The target is the tRNA threonylcarbamoyladenosine biosynthesis protein TsaE from a Planctomycetota bacterium.

Target sequence: MAADDTGARVLASDSPEATLALAEALGRVLPADSVVALTGELGAGKTCFVRGLARGLGIAEVVASPTYTLMQSYAGGRLPLYHFDAWMEGREKALFADGGDEWLRAGGVAAVEWADRVAEWLPEPRLAVVLEHLGPDSRAVRLSVVGGAVQAVGGASGAVLAGLIGSLPLPPGVSEGASPGNPGRP

Starting minibinder sequence: MSKAEIELQRKYIAKMNRVQSYEEQDEYLEQLKKDVKEIFGGKSKEEVDEIYEKGRRFFSIIAEARIDSL

The predicted pose of the binder on its target:
Amino acid sequence: MAADDTGARVLASDSPEATLALAEALGRVLPADSVVALTGELGAGKTCFVRGLARGLGIAEVVASPTYTLMQSYAGGRLPLYHFDAWMEGREKALFADGGDEWLRAGGVAAVEWADRVAEWLPEPRLAVVLEHLGPDSRAVRLSVVGGAVQAVGGASGAVLAGLIGSLPLPPGVSEGASPGNPGRP
Amino acid sequence: MSKAEIELQRKYIAKMNRVQSYEEQDEYLEQLKKDVKEIFGGKSKEEVDEIYEKGRRFFSIIAEARIDSL
């Protein structure tokens, strides 16, 4: 339960479109060298969230499915997007050990799917996004800052990330609270 | 990484995500070696070799994951 650190926010999304729109709102404001660590079960919406991030960055290129793709890069927006998928057994850690970590500090936004499998390589502070099923089309989206007290060198400090989470406008279909007893607050 | 390095690396990330065999991977790595020398030929031999070796290790991991998934 210590995952409720600075900037934690629990949201409910009622559709894939709402999840994408939430990520789009975040993509509009993330600073360079932000790392977005995505976790959740297969089909929980991680790639949908990354597509939203790309849209928020103004990237016109369609973010492809990450199946069998360890890393892709996209340009043409406010910042480049570096998309990693750490699903591949054994190869995900080698990728980061052999230069993948350089992309986490290459001046873009890095979105890492299955991030728990490579957590040891991910810098602090970073943004964590946990996606959980609430129903067929609905998801709990937990936003938080991992390592928020760690001093950042660049603009993606814990305080900056926490402030972005706290001030993030909620699109239609997204509300506060994902668990019983705390239904959404705007 | 410099802008030129980022652009070169993005090119080879795309190539390795489409690779079909270890033979094709080796062909792309030979192309990479030539491109690095051409683009960064004003740098020292040590710098050119380092740029190539960074790419070779990184791109080989991407290519091997692709090939093994086929």
């Amino acid at each position: 339960m210590a995952a409720d650190d600075t900037g934690a926010r629990v949201l409910a999304s009622d559709s894939p479109e709402a999840t994408l729109a939430l990520a789009e709102a975040l993509g509009r404001v993330l600073p360079a060298d932000s790392v977005v660590a995505l976790t959740g079960e297969l089909g929980a919406g991680k790639t949908c969230f990354v597509r939203g991030l790309a849209r928020g960055l103004g990237i016109a290129e369609v973010v492809a499915s990450p199946t069998y793709t360890l890393m892709q890069s996209y340009a043409g927006g406010r910042l480049p997007l570096y998309h990693f998928d750490a699903w591949m057994e054994g190869r995900e850690k080698a990728l980061f050990a052999d230069g993948g970590d350089e992309w986490l500090r290459a001046g873009g936004v890095a979105a890492v799917e299955w991030a728990d499998r490579v957590a040891e390589w991910l810098p602090e502070p970073r943004l964590a996004v946990v996606l959980e099923h609430l129903g067929p089309d609905s998801r709990a989206v937990r936003l938080s800052v991992v390592g928020g007290a760690v001093q950042a060198v660049g603009g993606a400090s814990g305080a900056v990330l926490a402030g972005l989470i706290g001030s993030l406008p909620l699109p239609p279909g997204v509300s506060e609270g994902a668990s019983p007893g705390n239904p959404g607050r705007p | 990484m410099s802008k030129a390095e980022i652009e070169l690396q993005r090119k080879y990330i795309a190539k390795m995500n489409r690779v079909q065999s270890y033979e094709e991977q080796d062909e792309y790595l030979e192309q990479l070696k030539k491109d690095v020398k051409e683009i960064f030929g004003g740098k020292s031999k040590e710098e050119v070799d380092e740029i190539y070796e960074k790419g070779r290790r990184f791109f080989s991991i991407i290519a091997e994951a692709r090939i093994d998934s086929l």

All structures and binding effects here are computed predictions, not measurements.

Would you expect the binder mutations G42D/F58M to destabilise the complex with the target?

No, the complex is likely stabilised. In the binder's third helix, F58 lies against target M71, L95, G99, G100 and W103, while M58 keeps only L95, G100 and W103. Binder R10 also stops packing against target S73, and loop position 42 makes no lasting contact before or after. A flexible methionine may fit more easily than a rigid ring, but the contacts don't explain the gain, and either mutation could be responsible. This variant becomes the parent, the design on which further mutations are made.

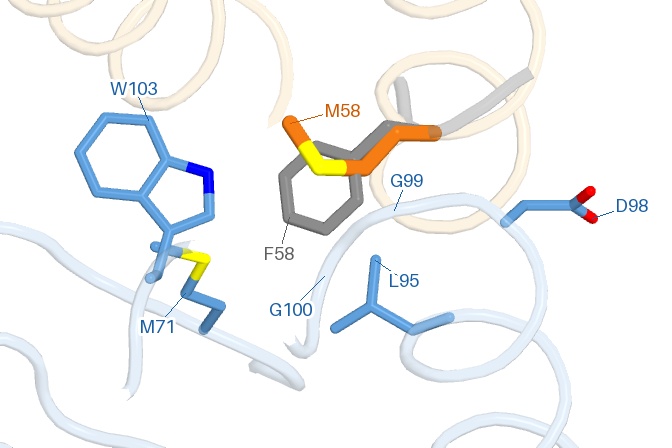
F58M near target M71, L95, G100 and W103, with the old side chain in gray, the new one in orange and target residues in blue. Throughout, dashed lines are the polar contacts of just the one model drawn; the discussion ignores those that don't recur across predictions.

Does I6K/M58L weaken binding?

Yes, predicted binding is much weaker. In the parent, I6 in the first helix and M58 both rest on target W103, with M58 also reaching L95 and G100. The variant has no reliable modelled position on the target, so its contacts are unknown. Lysine brings a charge to a hydrophobic contact, and branched leucine may fit less well than methionine.

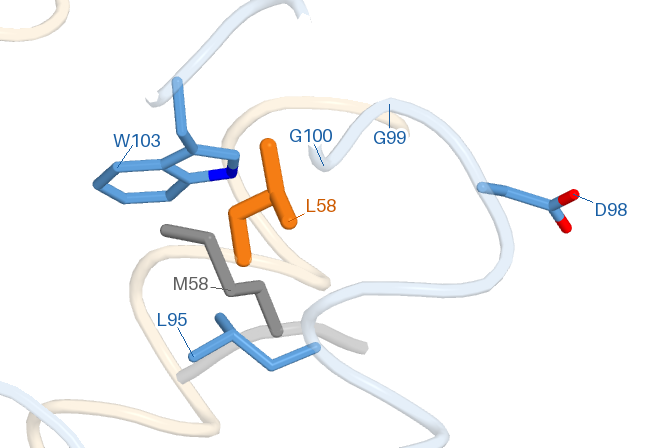
M58L with target L95, D98, G99, G100 and W103.

I only have budget for variants that improve binding. Does R10M qualify?

It doesn't; predicted binding falls sharply. From the first helix, R10 hydrogen-bonds to target S73 and leans on W103. Methionine cannot replace that hydrogen bond, which may matter in this parent, although the complex is too uncertain to confirm it.

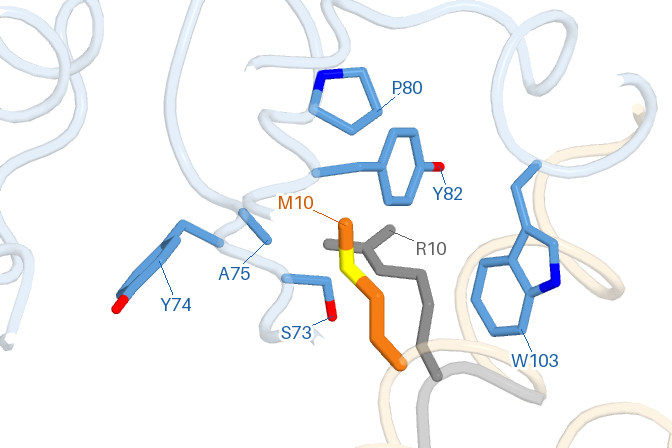
R10M with target S73, Y74, A75, P80, Y82 and W103.

Does I61Q/E64I make this a better binder?

No, it is predicted to be a far worse one, with no dependable placement. In the third helix, I61 covers target A94, L95 and D98, while E64 only grazes target R91. Glutamine puts a polar amide on a largely hydrophobic patch, and isoleucine removes a negative charge near the arginine. Either could be costly.

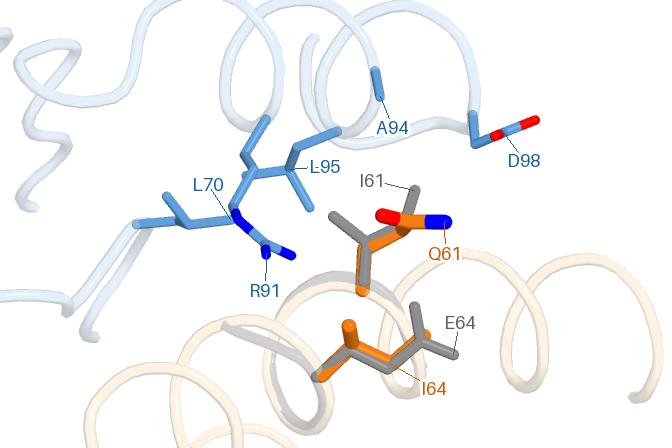
I61Q/E64I, overlaid on the parent's pose, with target L70, R91, A94, L95 and D98.

Would you expect K54A/S69Q to destabilise the complex?

Yes, it is likely destabilised severely. The parent's third helix carries K54, which forms a salt bridge with target E102, and S69, which sits against target Y68. Alanine cannot make the bridge, and glutamine may be too long for serine's place, but no clear arrangement emerges to test either idea.

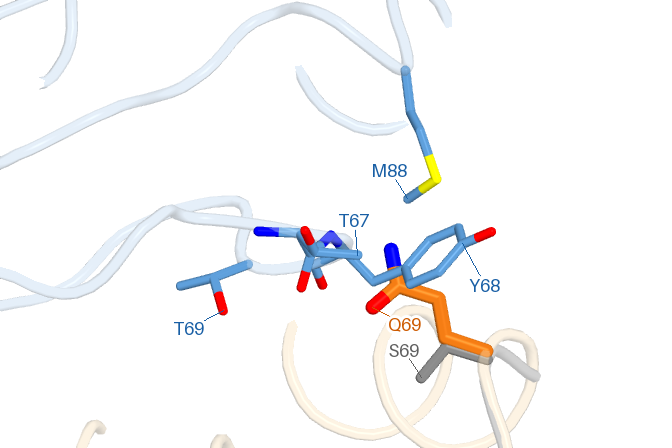
S69Q, overlaid on the parent's pose, with target T67, Y68, T69 and M88.

Does N17H/K54N weaken binding?

Yes, by a wide margin in the prediction, and the binder's position becomes uncertain. N17, in the first helix, hydrogen-bonds to the backbone of target M71, a bond whose geometry histidine may not reproduce. Asparagine at 54 again removes the charge that pairs with target E102. Both losses at 54 suggest that the salt bridge matters, though each comes with another mutation.

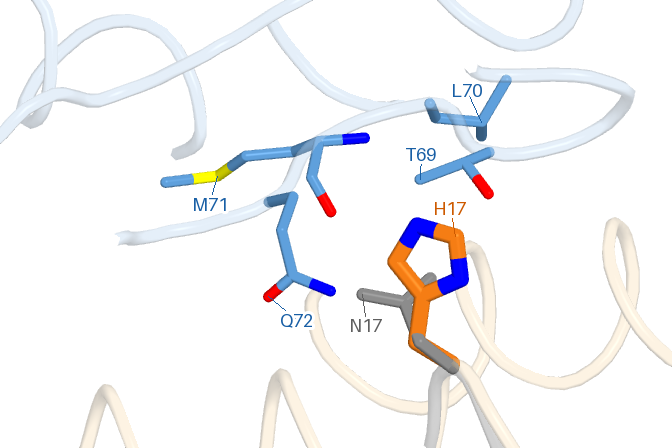
N17H, overlaid on the parent's pose, with target T69, L70, M71 and Q72.

On a budget that covers only improved binders, does R66T qualify?

It doesn't; predicted binding goes down. R66, in the third helix, has no persistent target contact in the parent, and the variant cannot be placed with confidence, so contacts offer no explanation. Threonine's β-branched side chain suits helices less well than arginine does, which might contribute.

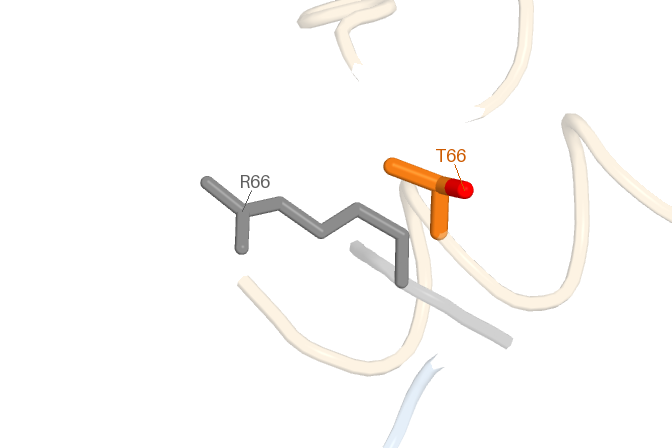
R66T, with no target residue near enough to be drawn.

Does I62V/S69A make this a better binder?

No, a much worse one is predicted, without a settled binding geometry. Both mutations trim the third helix where it meets the target: I62 touches L95 and S69 touches Y68. Valine is a carbon shorter and alanine lacks the hydroxyl, so either may loosen the fit.

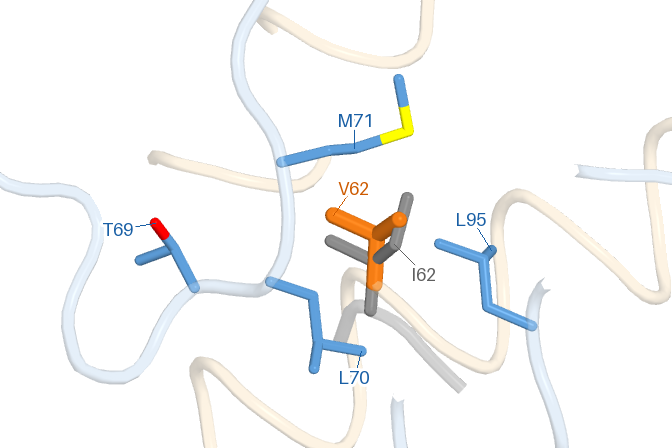
I62V with target T69, L70, M71 and L95.

Would you expect Q9I to destabilise the complex?

Yes, it is likely destabilised a great deal. Q9 extends from the first helix to lie against target W103, whereas no trustworthy contacts can be assigned to I9. Added hydrophobicity is apparently not enough here. Isoleucine is short and branches near the backbone, so it may meet the tryptophan ring poorly.

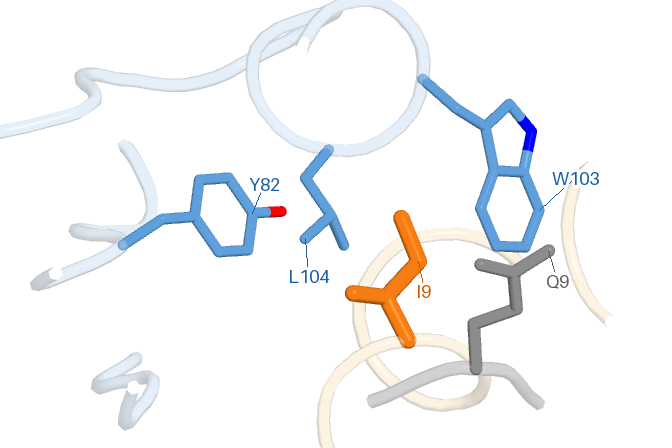
Q9I with target Y82, W103 and L104.

Does M1Q/R10A weaken binding?

Yes, it is predicted to, and the docking is uncertain. At the binder's N-terminus, M1 rests on target E102 and W103, and glutamine makes that position more polar. Alanine at 10 can neither hydrogen-bond to target S73 nor match arginine's reach toward W103. Both mutations plausibly leave the tryptophan less covered.

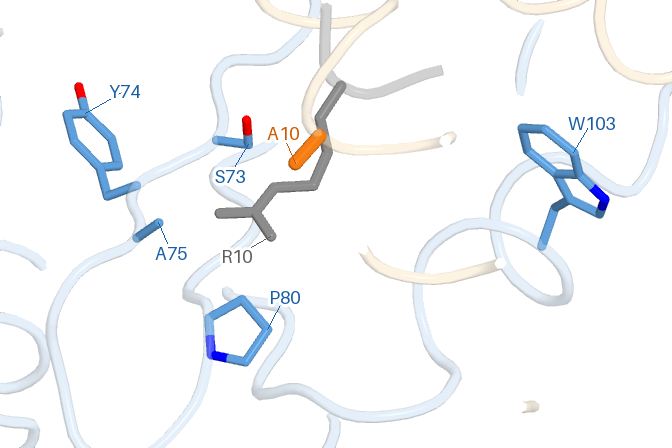
R10A with target S73, Y74, A75, P80 and W103.

If I can only pay for better binding, does M1L/D68E qualify?

It doesn't; binding is expected to drop. The parent has M1 against target E102 and W103, and D68, near the end of the third helix, in a salt bridge with target R91. The mutations preserve hydrophobicity and charge, so shape or length may be at issue, but the variant's contacts are unresolved.

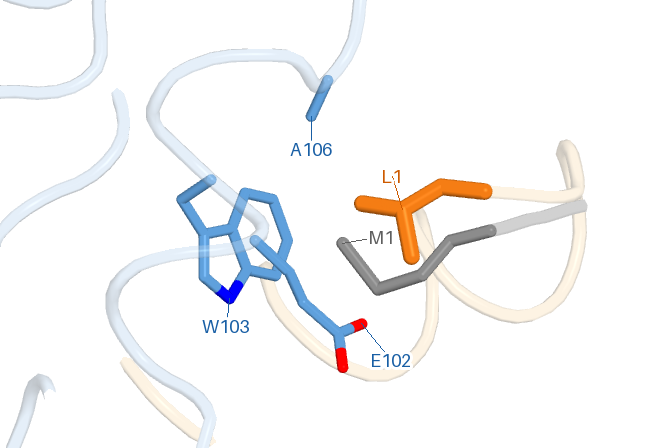
M1L, overlaid on the parent's pose, with target E102, W103 and A106.

Does M1F/Q9M make this a better binder?

No, it is predicted to be far worse, with no convincing bound arrangement. Binder M1 and Q9 both touch target W103, and the replacements are hydrophobic groups that could in principle suit a tryptophan. As with Q9I, that property alone seems insufficient, though the loss cannot be assigned to either position.

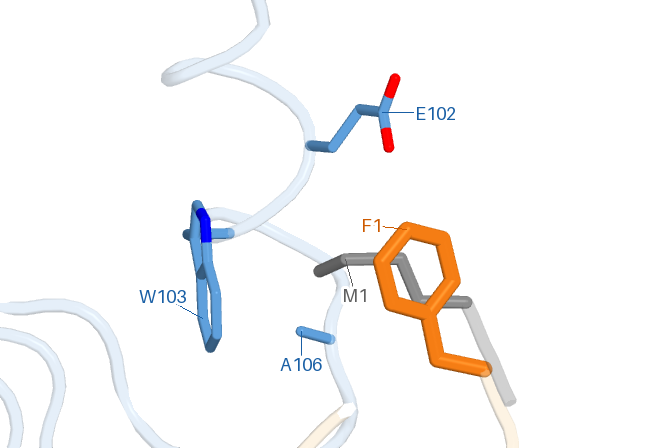
M1F, overlaid on the parent's pose, with target E102, W103 and A106.

Would you expect I6E/A65L to destabilise the complex?

Yes, likely by a large amount, and the binder has no well-defined placement. Glutamate replaces I6's hydrophobic contact with target W103 by a charged group, as lysine did earlier. In the third helix, little A65 sits against target L70, where leucine may be too bulky. Either change could account for the loss.

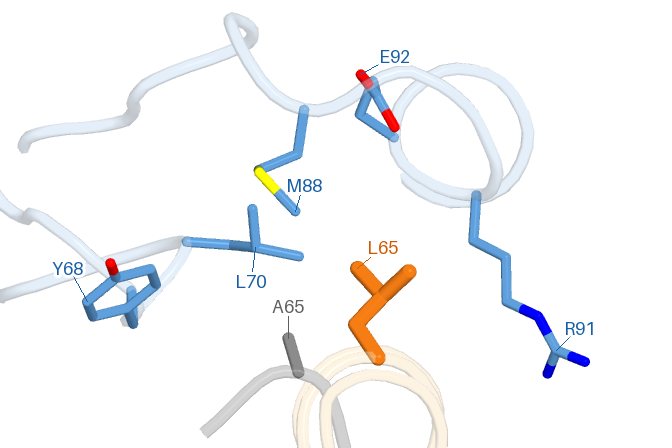
A65L with target Y68, L70, M88, R91 and E92.

Does I61Q/S69E weaken binding?

Yes, the predicted weakening is large, and the new contacts are unclear. Glutamine again replaces the isoleucine covering target A94, L95 and D98, while a longer, charged residue replaces the serine beside target Y68. Every variant altering 61 or 69 so far has fared badly, but none changes either position alone.

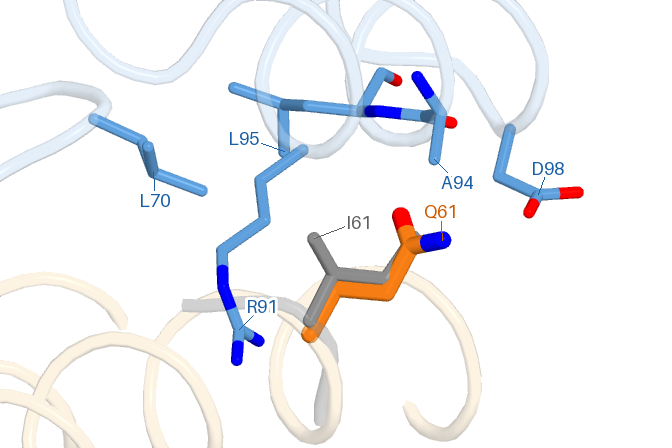
I61Q, overlaid on the parent's pose, with target L70, R91, A94, L95 and D98.

My budget is reserved for gains in binding. Does A14Y/I61L qualify?

It doesn't; predicted binding is about flat. Binder L61 covers the same target A94, L95 and D98 as isoleucine, suggesting that the patch accepts another hydrophobic residue of similar size. In the first helix, A14 has no stable contact, and Y14 merely brushes target E61. Binder I13 gains contact with target Q72, without evident benefit. The parent remains the G42D/F58M design.

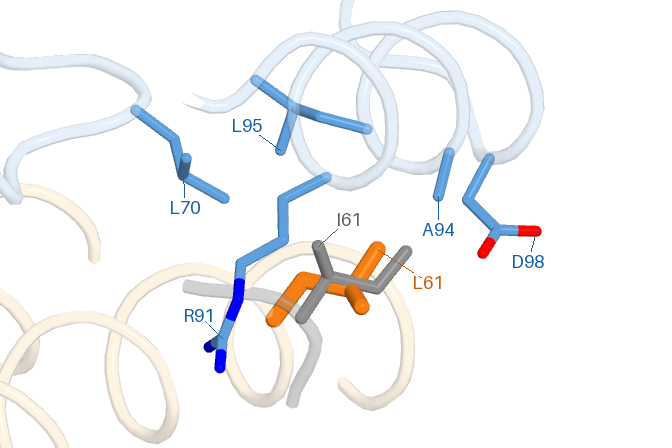
I61L with target L70, R91, A94, L95 and D98.

Does Q9Y make this a better binder?

Yes, a far better one is predicted. Binder Y9 lies against target W103, as glutamine did, and binder R10 regains its packing against target S73. A broad aromatic ring probably matches the flat tryptophan better than glutamine, isoleucine or methionine can. As the only mutation, Q9Y earns the credit, and it joins G42D/F58M in the parent.

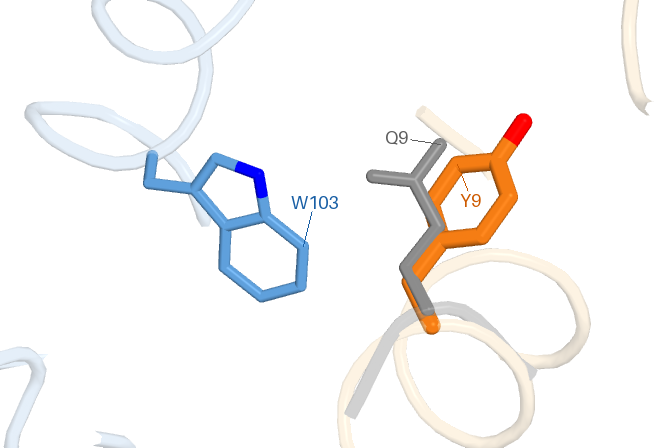
Q9Y with target W103.

Would you expect R10M/Q25M to destabilise the complex?

No, it is likely stabilised, and both mutations are kept. M10 gives up arginine's hydrogen bond to target S73, but still packs against S73 and W103 and now reaches A75. Binder I62 gains contact with target M71, while binder N17 loses a hydrogen bond to target Q72. Position 25, in the second helix, has no sustained target contact with either residue.

R10M alone was strongly unfavorable in the earlier parent. Perhaps Y9 now secures the first helix well enough for hydrophobic packing to replace the hydrogen bond, although Q25M could also contribute.

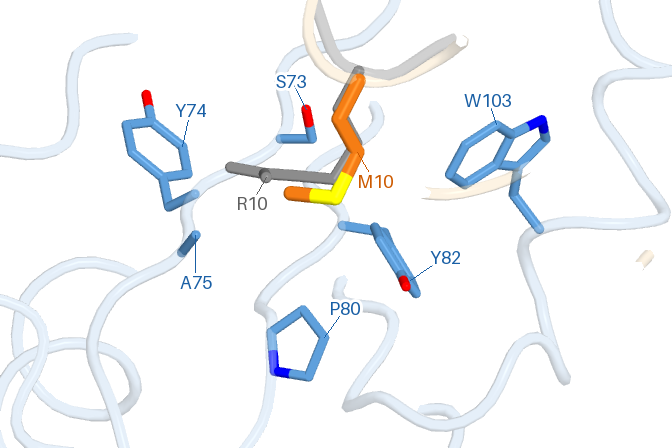
R10M with target S73, Y74, A75, P80, Y82 and W103.

The best design overall carries Q9Y/R10M/Q25M/G42D/F58M. It is predicted to bind far better than the starting design, and its interface is modelled with confidence.

Final sequence: MSKAEIELYMKYIAKMNRVQSYEEMDEYLEQLKKDVKEIFGDKSKEEVDEIYEKGRRMFSIIAEARIDSL

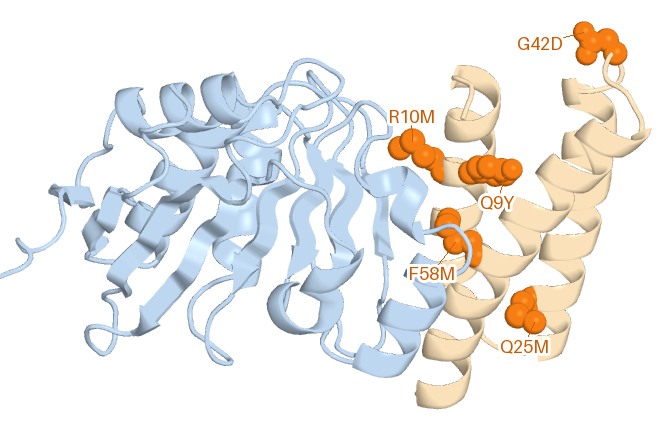
The final complex, with the target in pale blue, the binder in pale orange and side chains that differ from the start as orange spheres.

So what does this target want from a binder?

The predictions favor a close-fitting, mostly hydrophobic cover for target W103, supplied by binder M1, I6, Y9, M10, I13 and M58. Tyrosine at 9 is the clearest gain, while methionine at 10 is favored only in the design that also has Y9 and M25. Next to this cluster, binder I13, M58, I61, I62 and A65 cover the target surface formed by L70, M71, A94 and L95. Isoleucine or leucine appears to serve at 61, and 65 is probably best kept small.

Polar contacts complete the modelled interface. Binder K54, R57 and D68 form salt bridges with target E102, D98 and R91, respectively, and binder N17 hydrogen-bonds to the backbone of target M71. Binder S69 and R66 meet target Y68, with R66 hydrogen-bonding to it in the final design.

The predictions argue against isoleucine at 9 and threonine at 66, each tested alone. Evidence from paired mutations, which is less certain, also argues against charge at 6, glutamine at 61, a shorter side chain at 62, leucine at 58 or 65, and replacing M1, N17, K54, D68 or S69. Hydrophobic side chains seem to help only when their shape and their neighbors suit the site.